Scientist: The surface this binder covers is a stretch of helices and loops on an archaeal dihydrofolate reductase, with both hydrophobic and charged side chains.

The target sequence is MTEIIIIAALAKNRVIGKDNSLPWSLPEDLKHFKETTRGNAVIMGRRTFESIGGGKALPERLNIILSRSMNEIDGSYISRSLDEAVQLCEDKGYNKIFIIGGSSVYAEALGTATKMILSEIPEDYEGNVFFPEFGEEWKEVSRDKQEGFDIVTYRKE

The starting binder, a 67-residue minibinder, is QLTLQEMMKILIRIYFVLDDMKQKVKKENGNGKGKEEVEQLKMMSERVLELMKIVQELMKEEEEENQ

This is the structural model for those sequences.
Amino acid sequence: MTEIIIIAALAKNRVIGKDNSLPWSLPEDLKHFKETTRGNAVIMGRRTFESIGGGKALPERLNIILSRSMNEIDGSYISRSLDEAVQLCEDKGYNKIFIIGGSSVYAEALGTATKMILSEIPEDYEGNVFFPEFGEEWKEVSRDKQEGFDIVTYRKE
Amino acid sequence: QLTLQEMMKILIRIYFVLDDMKQKVKKENGNGKGKEEVEQLKMMSERVLELMKIVQELMKEEEEENQ
Repeated sequence: MTEIIIIAALAKNRVIGKDNSLPWSLPEDLKHFKETTRGNAVIMGRRTFESIGGGKALPERLNIILSRSMNEIDGSYISRSLDEAVQLCEDKGYNKIFIIGGSSVYAEALGTATKMILSEIPEDYEGNVFFPEFGEEWKEVSRDKQEGFDIVTYRKE
Repeated sequence: QLTLQEMMKILIRIYFVLDDMKQKVKKENGNGKGKEEVEQLKMMSERVLELMKIVQELMKEEEEENQ
């Protein structure tokens, strides 16, 4: 059964980015991200592709960029919709699909994903990109305390 | 020249490159062979994480001084 999982880090005020970068640096969250997503598919917007990988595919993962205007890039696939991207992942034999940002891709994925793994930073940060608001249908099922953030898992009921 | 923000992006890329190298060594040599080389790459990965913490601290200090 294919799992569509949102993975994100967000501040207390829901900031996920400022301009084209993160307003924080959490090395243990980066380690968590790497270990959690390795070997799986990742779906992201163009700005996230350019910021996290420096315009290159993340190794050891199926990389899909959601874009209406981009042409093919070595090491990554381009899809025009989330549904198309998910189908491509399934066609390639991937059954865990991580949505890794940004804001508009997260918002679209809230209708399709059944699980979220959120790194919740207990401080406000200045920023202009936000994680979308989500409703009470998303239930916290676990919380793993880390140094400087919590890893919180939500499931849709 | 190089900002602290740009330095952080470089460190992140190096971290992923080291991870890719570790997986290639494991794949080529199996579980028993290449163990020392994998351990050296793990140590390098940990040093990169330490550098990220230092850069993070410098970024926080820079923000506080600019207030």

Colleague: Everything we say about structures and binding comes from computed predictions, not measurements. The starting design has no reliably predicted pose, so its contacts are unknown.

Scientist: Take I12A, in the binder's first helix. Is its predicted effect on affinity positive, negative or null?

Colleague: Negative. The pose remains uncertain, so contacts cannot explain why.

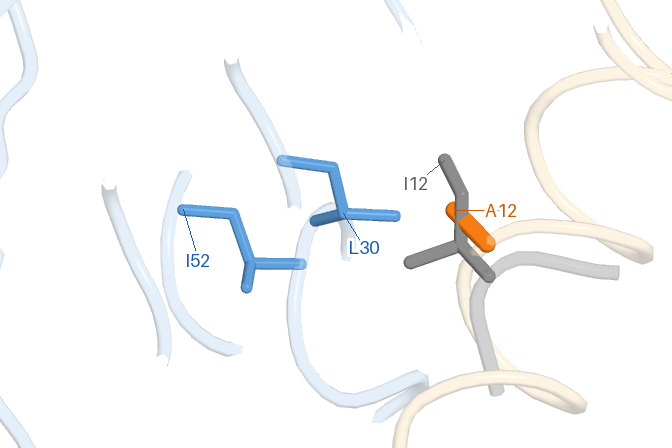
I12A near target Leu30 and Ile52, with the old side chain gray, the new one orange and target residues blue. These views use one predicted model apiece and draw its polar contacts as dashes; a bond that most other predictions lack is treated as absent in the text.

Scientist: What happens if we go with K9E/D19E, in the same helix?

Colleague: Predicted binding weakens, again without a settled pose. We cannot tell which mutation is responsible.

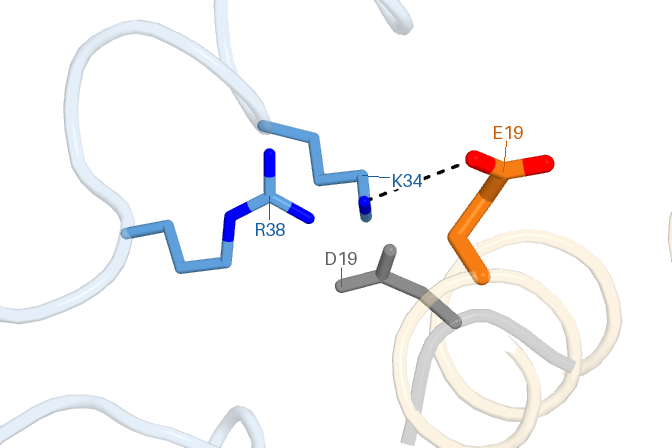
D19E near target Lys34 and Arg38.

Scientist: Should the K53T candidate, mutated in the second helix, bind worse than the start?

Colleague: No, it is predicted to bind better, and it becomes the working design. A credible pose emerges, with Thr53 grazing target Ser25 and Pro27. A short, uncharged side chain may fit there more easily.

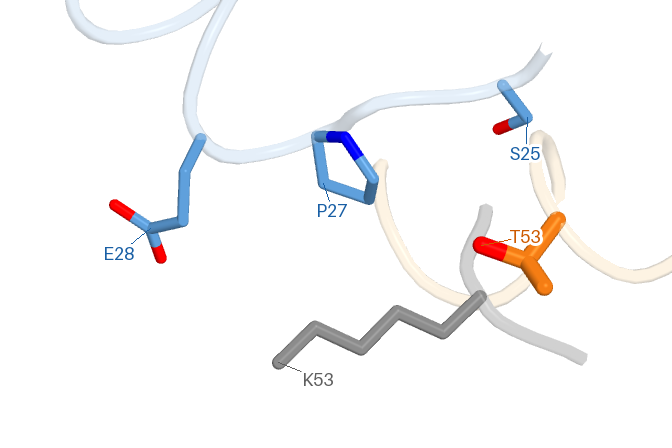
K53T near target Ser25, Pro27 and Glu28.

Scientist: In the first helix, Tyr15 rests on target Leu30 and Lys34, while Phe16 contacts those plus Phe33, Leu58, Pro59 and Arg61. Does Y15G/F16L impair binding?

Colleague: Yes, severely in the prediction, and the pose becomes unreliable. Removing both rings probably costs hydrophobic packing, and glycine can destabilize a helix.

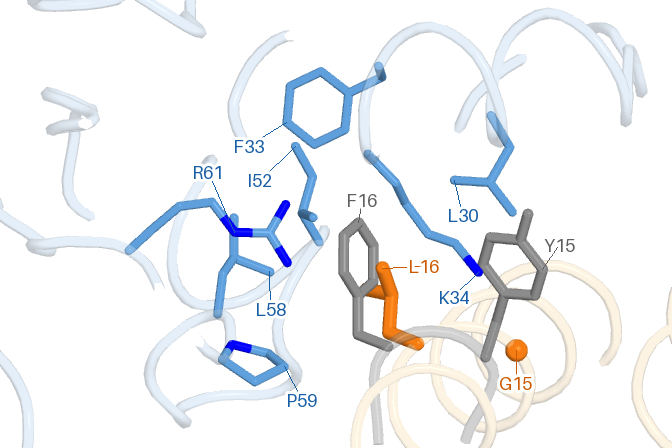
Y15G/F16L near target Leu30, Phe33, Lys34 and Leu58.

Scientist: Glu63, in the second helix, forms a salt bridge with target Lys18 but lies near target Glu126. Does E63D compromise recognition?

Colleague: No, predicted recognition is about the same, so we keep Glu63. Aspartate retains the bridge and avoids the like charge, and binder Tyr15 gains a hydrogen bond to target Lys34, without clear benefit.

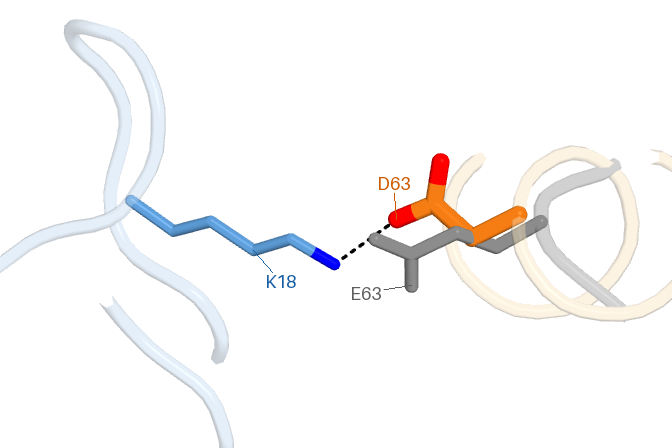
E63D near target Lys18.

Scientist: Arg13, in the first helix, lies against target Lys56 and hydrogen-bonds to the backbone of target Ala57. Is the effect of R13Y positive, negative or null?

Colleague: Positive in the prediction, so we carry it forward. Tyr13 gives up that bond but packs against target Gly53 and Lys56. A neutral ring may suit the exposed backbone at glycine and avoid repelling the lysine.

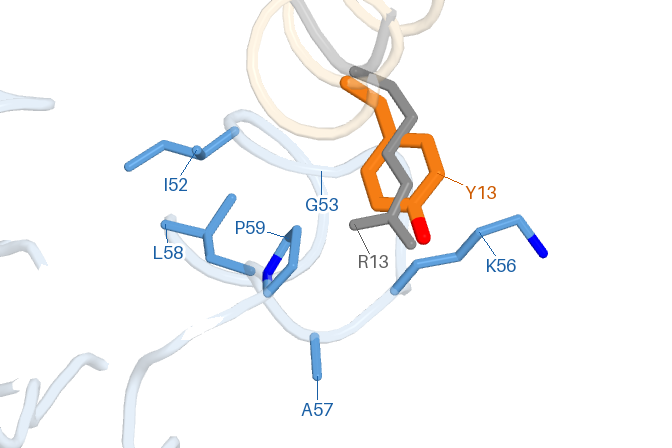
R13Y near target Gly53, Lys56 and Ala57.

Scientist: Phe16 sits in its largely hydrophobic patch, and neighboring Val17 just brushes target Pro59. What happens with F16R/V17F?

Colleague: Predicted binding gets much weaker, with no dependable pose. Burying a charge near target Arg61 could be costly, though the bulkier residue at binder position 17 may contribute.

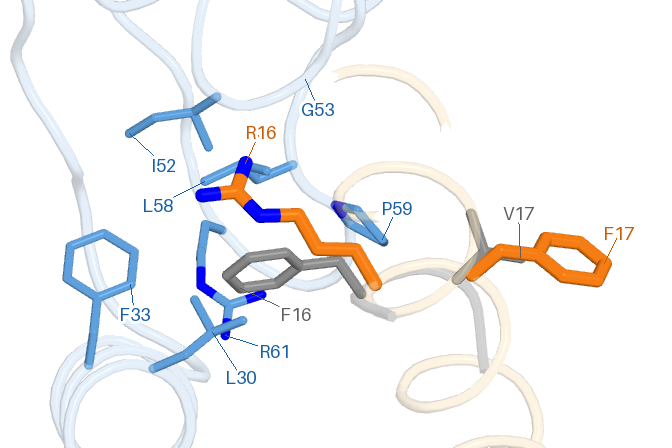
F16R/V17F laid onto the earlier design's pose, near target Phe33, Leu58, Pro59 and Arg61.

Scientist: In the first helix, Lys9 touches target Ser51, and Asp20 contacts target Pro59 and the like-charged Glu60. Should K9Q/D20G bind worse than the working design?

Colleague: No, it is expected to bind better, and both mutations stay. Gln9 hydrogen-bonds to the backbone of target Glu50 and packs against Ser51 and Gly54, while Gly20 hardly reaches Glu60. Binder Gln23 and Gln56 lose contact with target Glu60 and Pro23, respectively. The new bond or reduced repulsion could explain the gain.

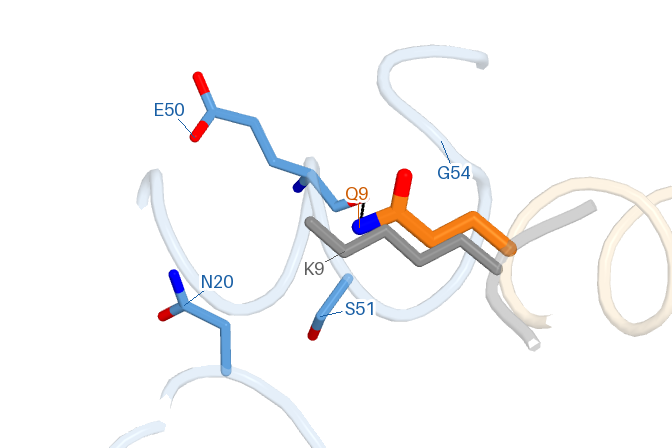
K9Q near target Glu50, Ser51 and Gly54.

Scientist: Phe16 still occupies its patch, and Glu63 pairs with target Lys18. Does F16W/E63Q impair binding?

Colleague: Yes, predicted binding falls sharply and the pose is uncertain. Tryptophan may be too large, and glutamine cannot form a salt bridge, but their effects are inseparable here.

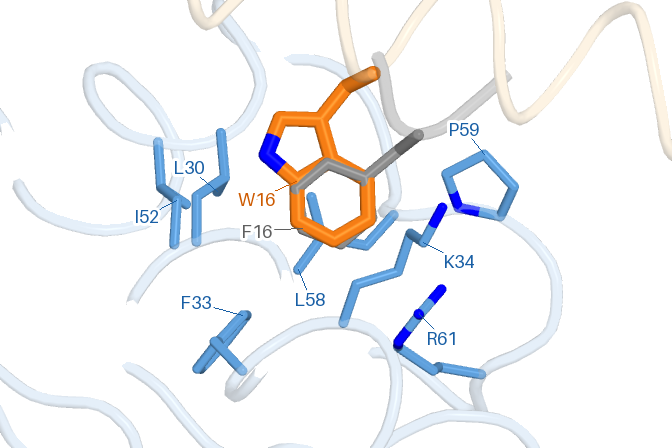
F16W near target Leu30, Phe33, Leu58 and Arg61.

Scientist: Tyr15 leans on target Leu30 and Lys34, and binder Lys22, further along that helix, sits near the same lysine. Does Y15K/K22V compromise recognition?

Colleague: Yes, greatly in the prediction, leaving no trustworthy pose. Lys15 would replace a ring with a positive charge beside target Lys34, although valine's poor fit in helices could also matter.

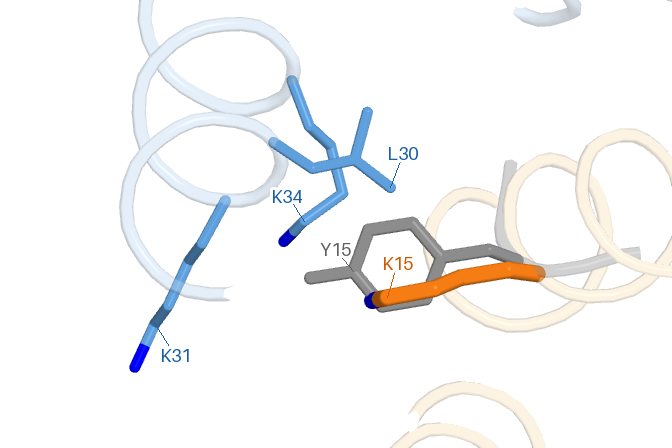
Y15K laid onto the earlier design's pose, near target Leu30, Lys31 and Lys34.

Scientist: Leu49, in the second helix, packs against target Pro27. Is the effect of L49F positive, negative or null?

Colleague: Strongly negative, as predicted. Phe49 reaches target Leu30 and Lys31 as well as Pro27, so lost contacts are not the explanation. The ring may crowd the interface.

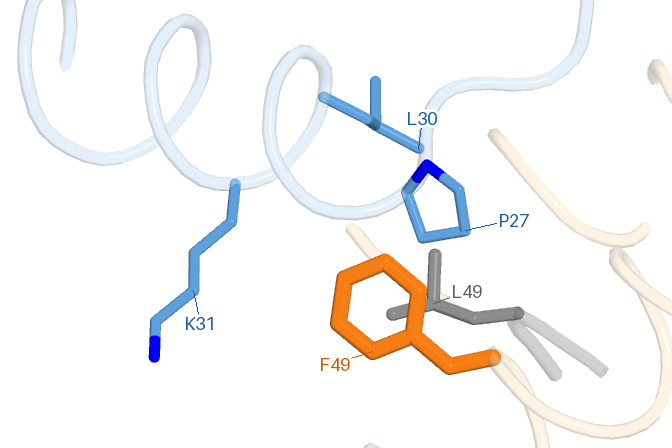
L49F near target Pro27, Leu30 and Lys31.

Scientist: What happens with F16I alone, in the patch around target Phe33 and Leu58?

Colleague: Predicted binding becomes far weaker, and no clear pose remains. This isolates position 16: hydrophobicity alone seems insufficient, and the flat ring's shape probably matters.

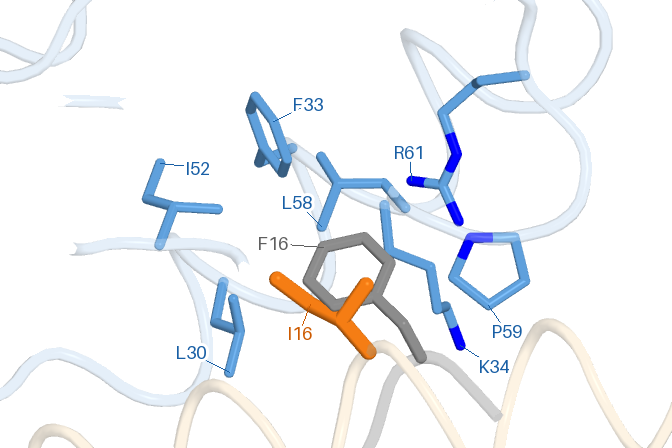
F16I near target Leu30, Phe33, Leu58 and Arg61.

Scientist: Met8 and Lys27, in the first helix, make no consistent target contacts. Should M8R/K27R bind worse than the working design?

Colleague: No, it is predicted to bind better, so we adopt both. Arg8 hydrogen-bonds to target Ser21 and the Trp24 backbone, and Arg27 forms a salt bridge with target Glu60. Binder Gln9 loses its bond to target Glu50 and its contact with Gly54. Either arginine's new interactions may outweigh that loss.

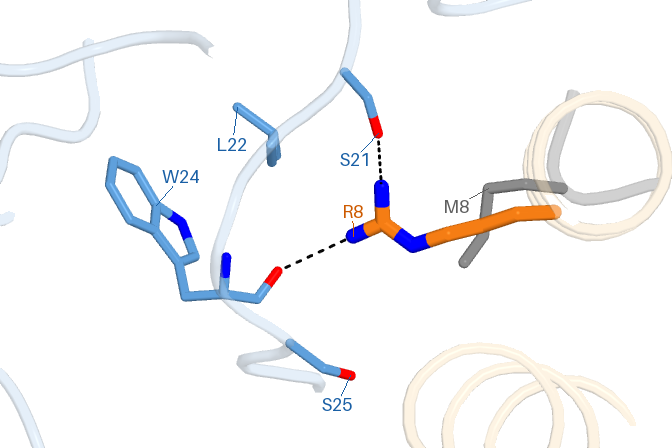
M8R near target Ser21 and Trp24.

Scientist: Gln56, in the second helix, touches target Ser25. Does Q56H impair binding?

Colleague: No, modelled binding improves, and it joins the working design. His56 contacts target Trp24 as well as Ser25, so a compact polar ring may fit this loop better.

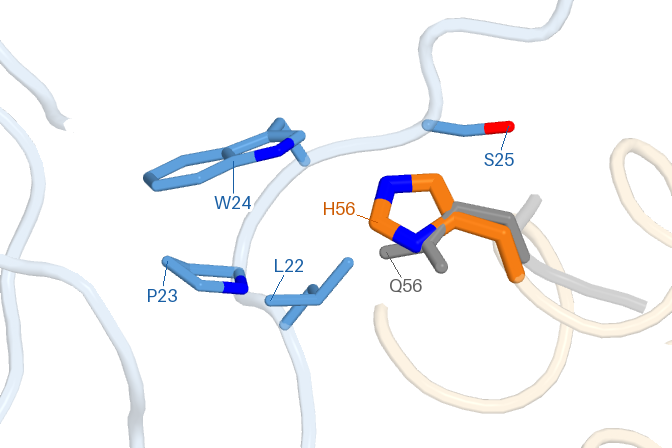
Q56H near target Trp24 and Ser25.

Scientist: Gln5, early in the first helix, hydrogen-bonds to the backbone of target Asn20. Does Q5L compromise recognition?

Colleague: No, predicted recognition is essentially unaffected, and Gln5 stays. Leucine packs against target Ser21 instead, perhaps offsetting the lost bond.

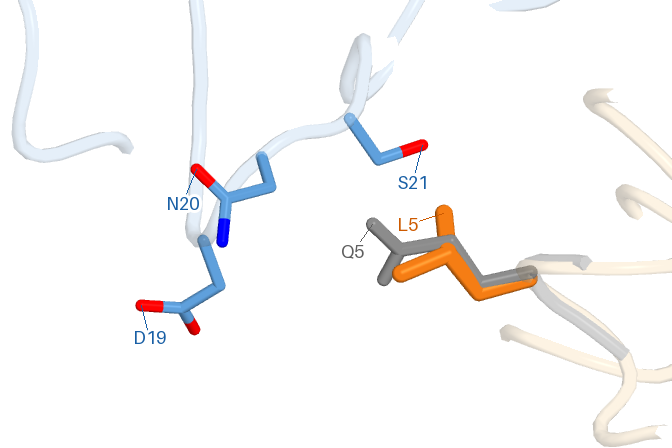
Q5L near target Asn20 and Ser21.

Scientist: Tyr15 now touches target Leu30, Lys31 and Lys34. Is the effect of Y15F positive, negative or null?

Colleague: Roughly null in the prediction, so we retain tyrosine. Phe15 keeps those contacts, suggesting the hydroxyl is dispensable. Target Lys31 also gains a salt bridge with binder Glu46 and contact with binder Leu49, to no clear advantage.

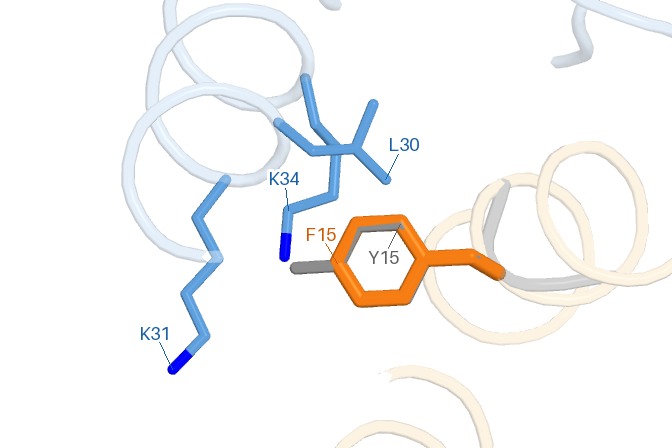
Y15F near target Leu30, Lys31 and Lys34.

Scientist: Lys42, in the second helix, has no stable target contact. What happens with K42E?

Colleague: Predicted binding hardly moves, and Lys42 stays. Glutamate makes no lasting contact either, which probably explains why reversing the charge is tolerated.

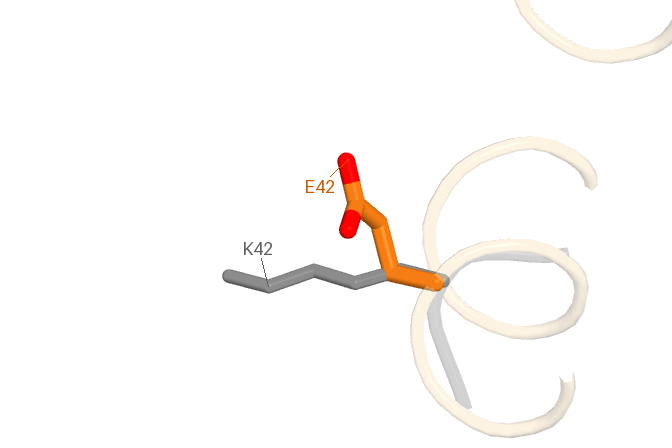
K42E, with no target residue close enough to draw.

Scientist: Which design comes out best overall?

Colleague: The one carrying M8R/K9Q/R13Y/D20G/K27R/K53T/Q56H. It is predicted to bind far better than the start, with a confidently modelled interface.

Its sequence is QLTLQEMRQILIYIYFVLDGMKQKVKRENGNGKGKEEVEQLKMMSERVLELMTIVHELMKEEEEENQ

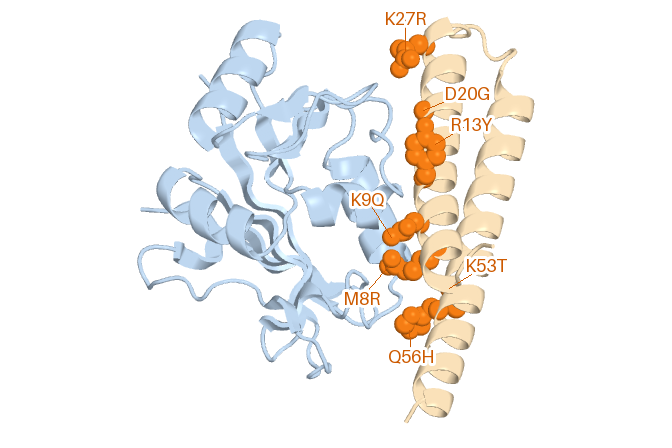
The final complex, with the target pale blue, the binder pale orange and side chains that differ from the start as orange spheres.

Scientist: So what does this target want from a binder?

Colleague: The predictions favor a hydrophobic center built on binder Phe16, against target Leu30, Phe33, Lys34, Leu58 and Arg61. Beside it, position 15 accepts tyrosine or phenylalanine, Ile12 meets target Ile52, and Tyr13 covers target Gly53 and Lys56. The second helix contributes Leu49 against target Pro27, Met52 against target Leu30, and a histidine ring at 56 against target Trp24 and Ser25. Threonine is preferred to lysine at 53.

Around the edge, they favor complementary charges: binder Asp19 with target Lys34 and Arg38, Arg27 with target Glu60, and either acid at 63 with target Lys18. Gln9, Gly20, Arg8 and Arg27 are supported only in their mutation pairs, and Arg8's hydrogen bonds are not a steady feature of the final model. Positions 5 and 42 tolerate the substitutions tried. The predictions argue against replacing Phe16, removing the ring at 15, shrinking Ile12 to alanine or enlarging Leu49 to phenylalanine.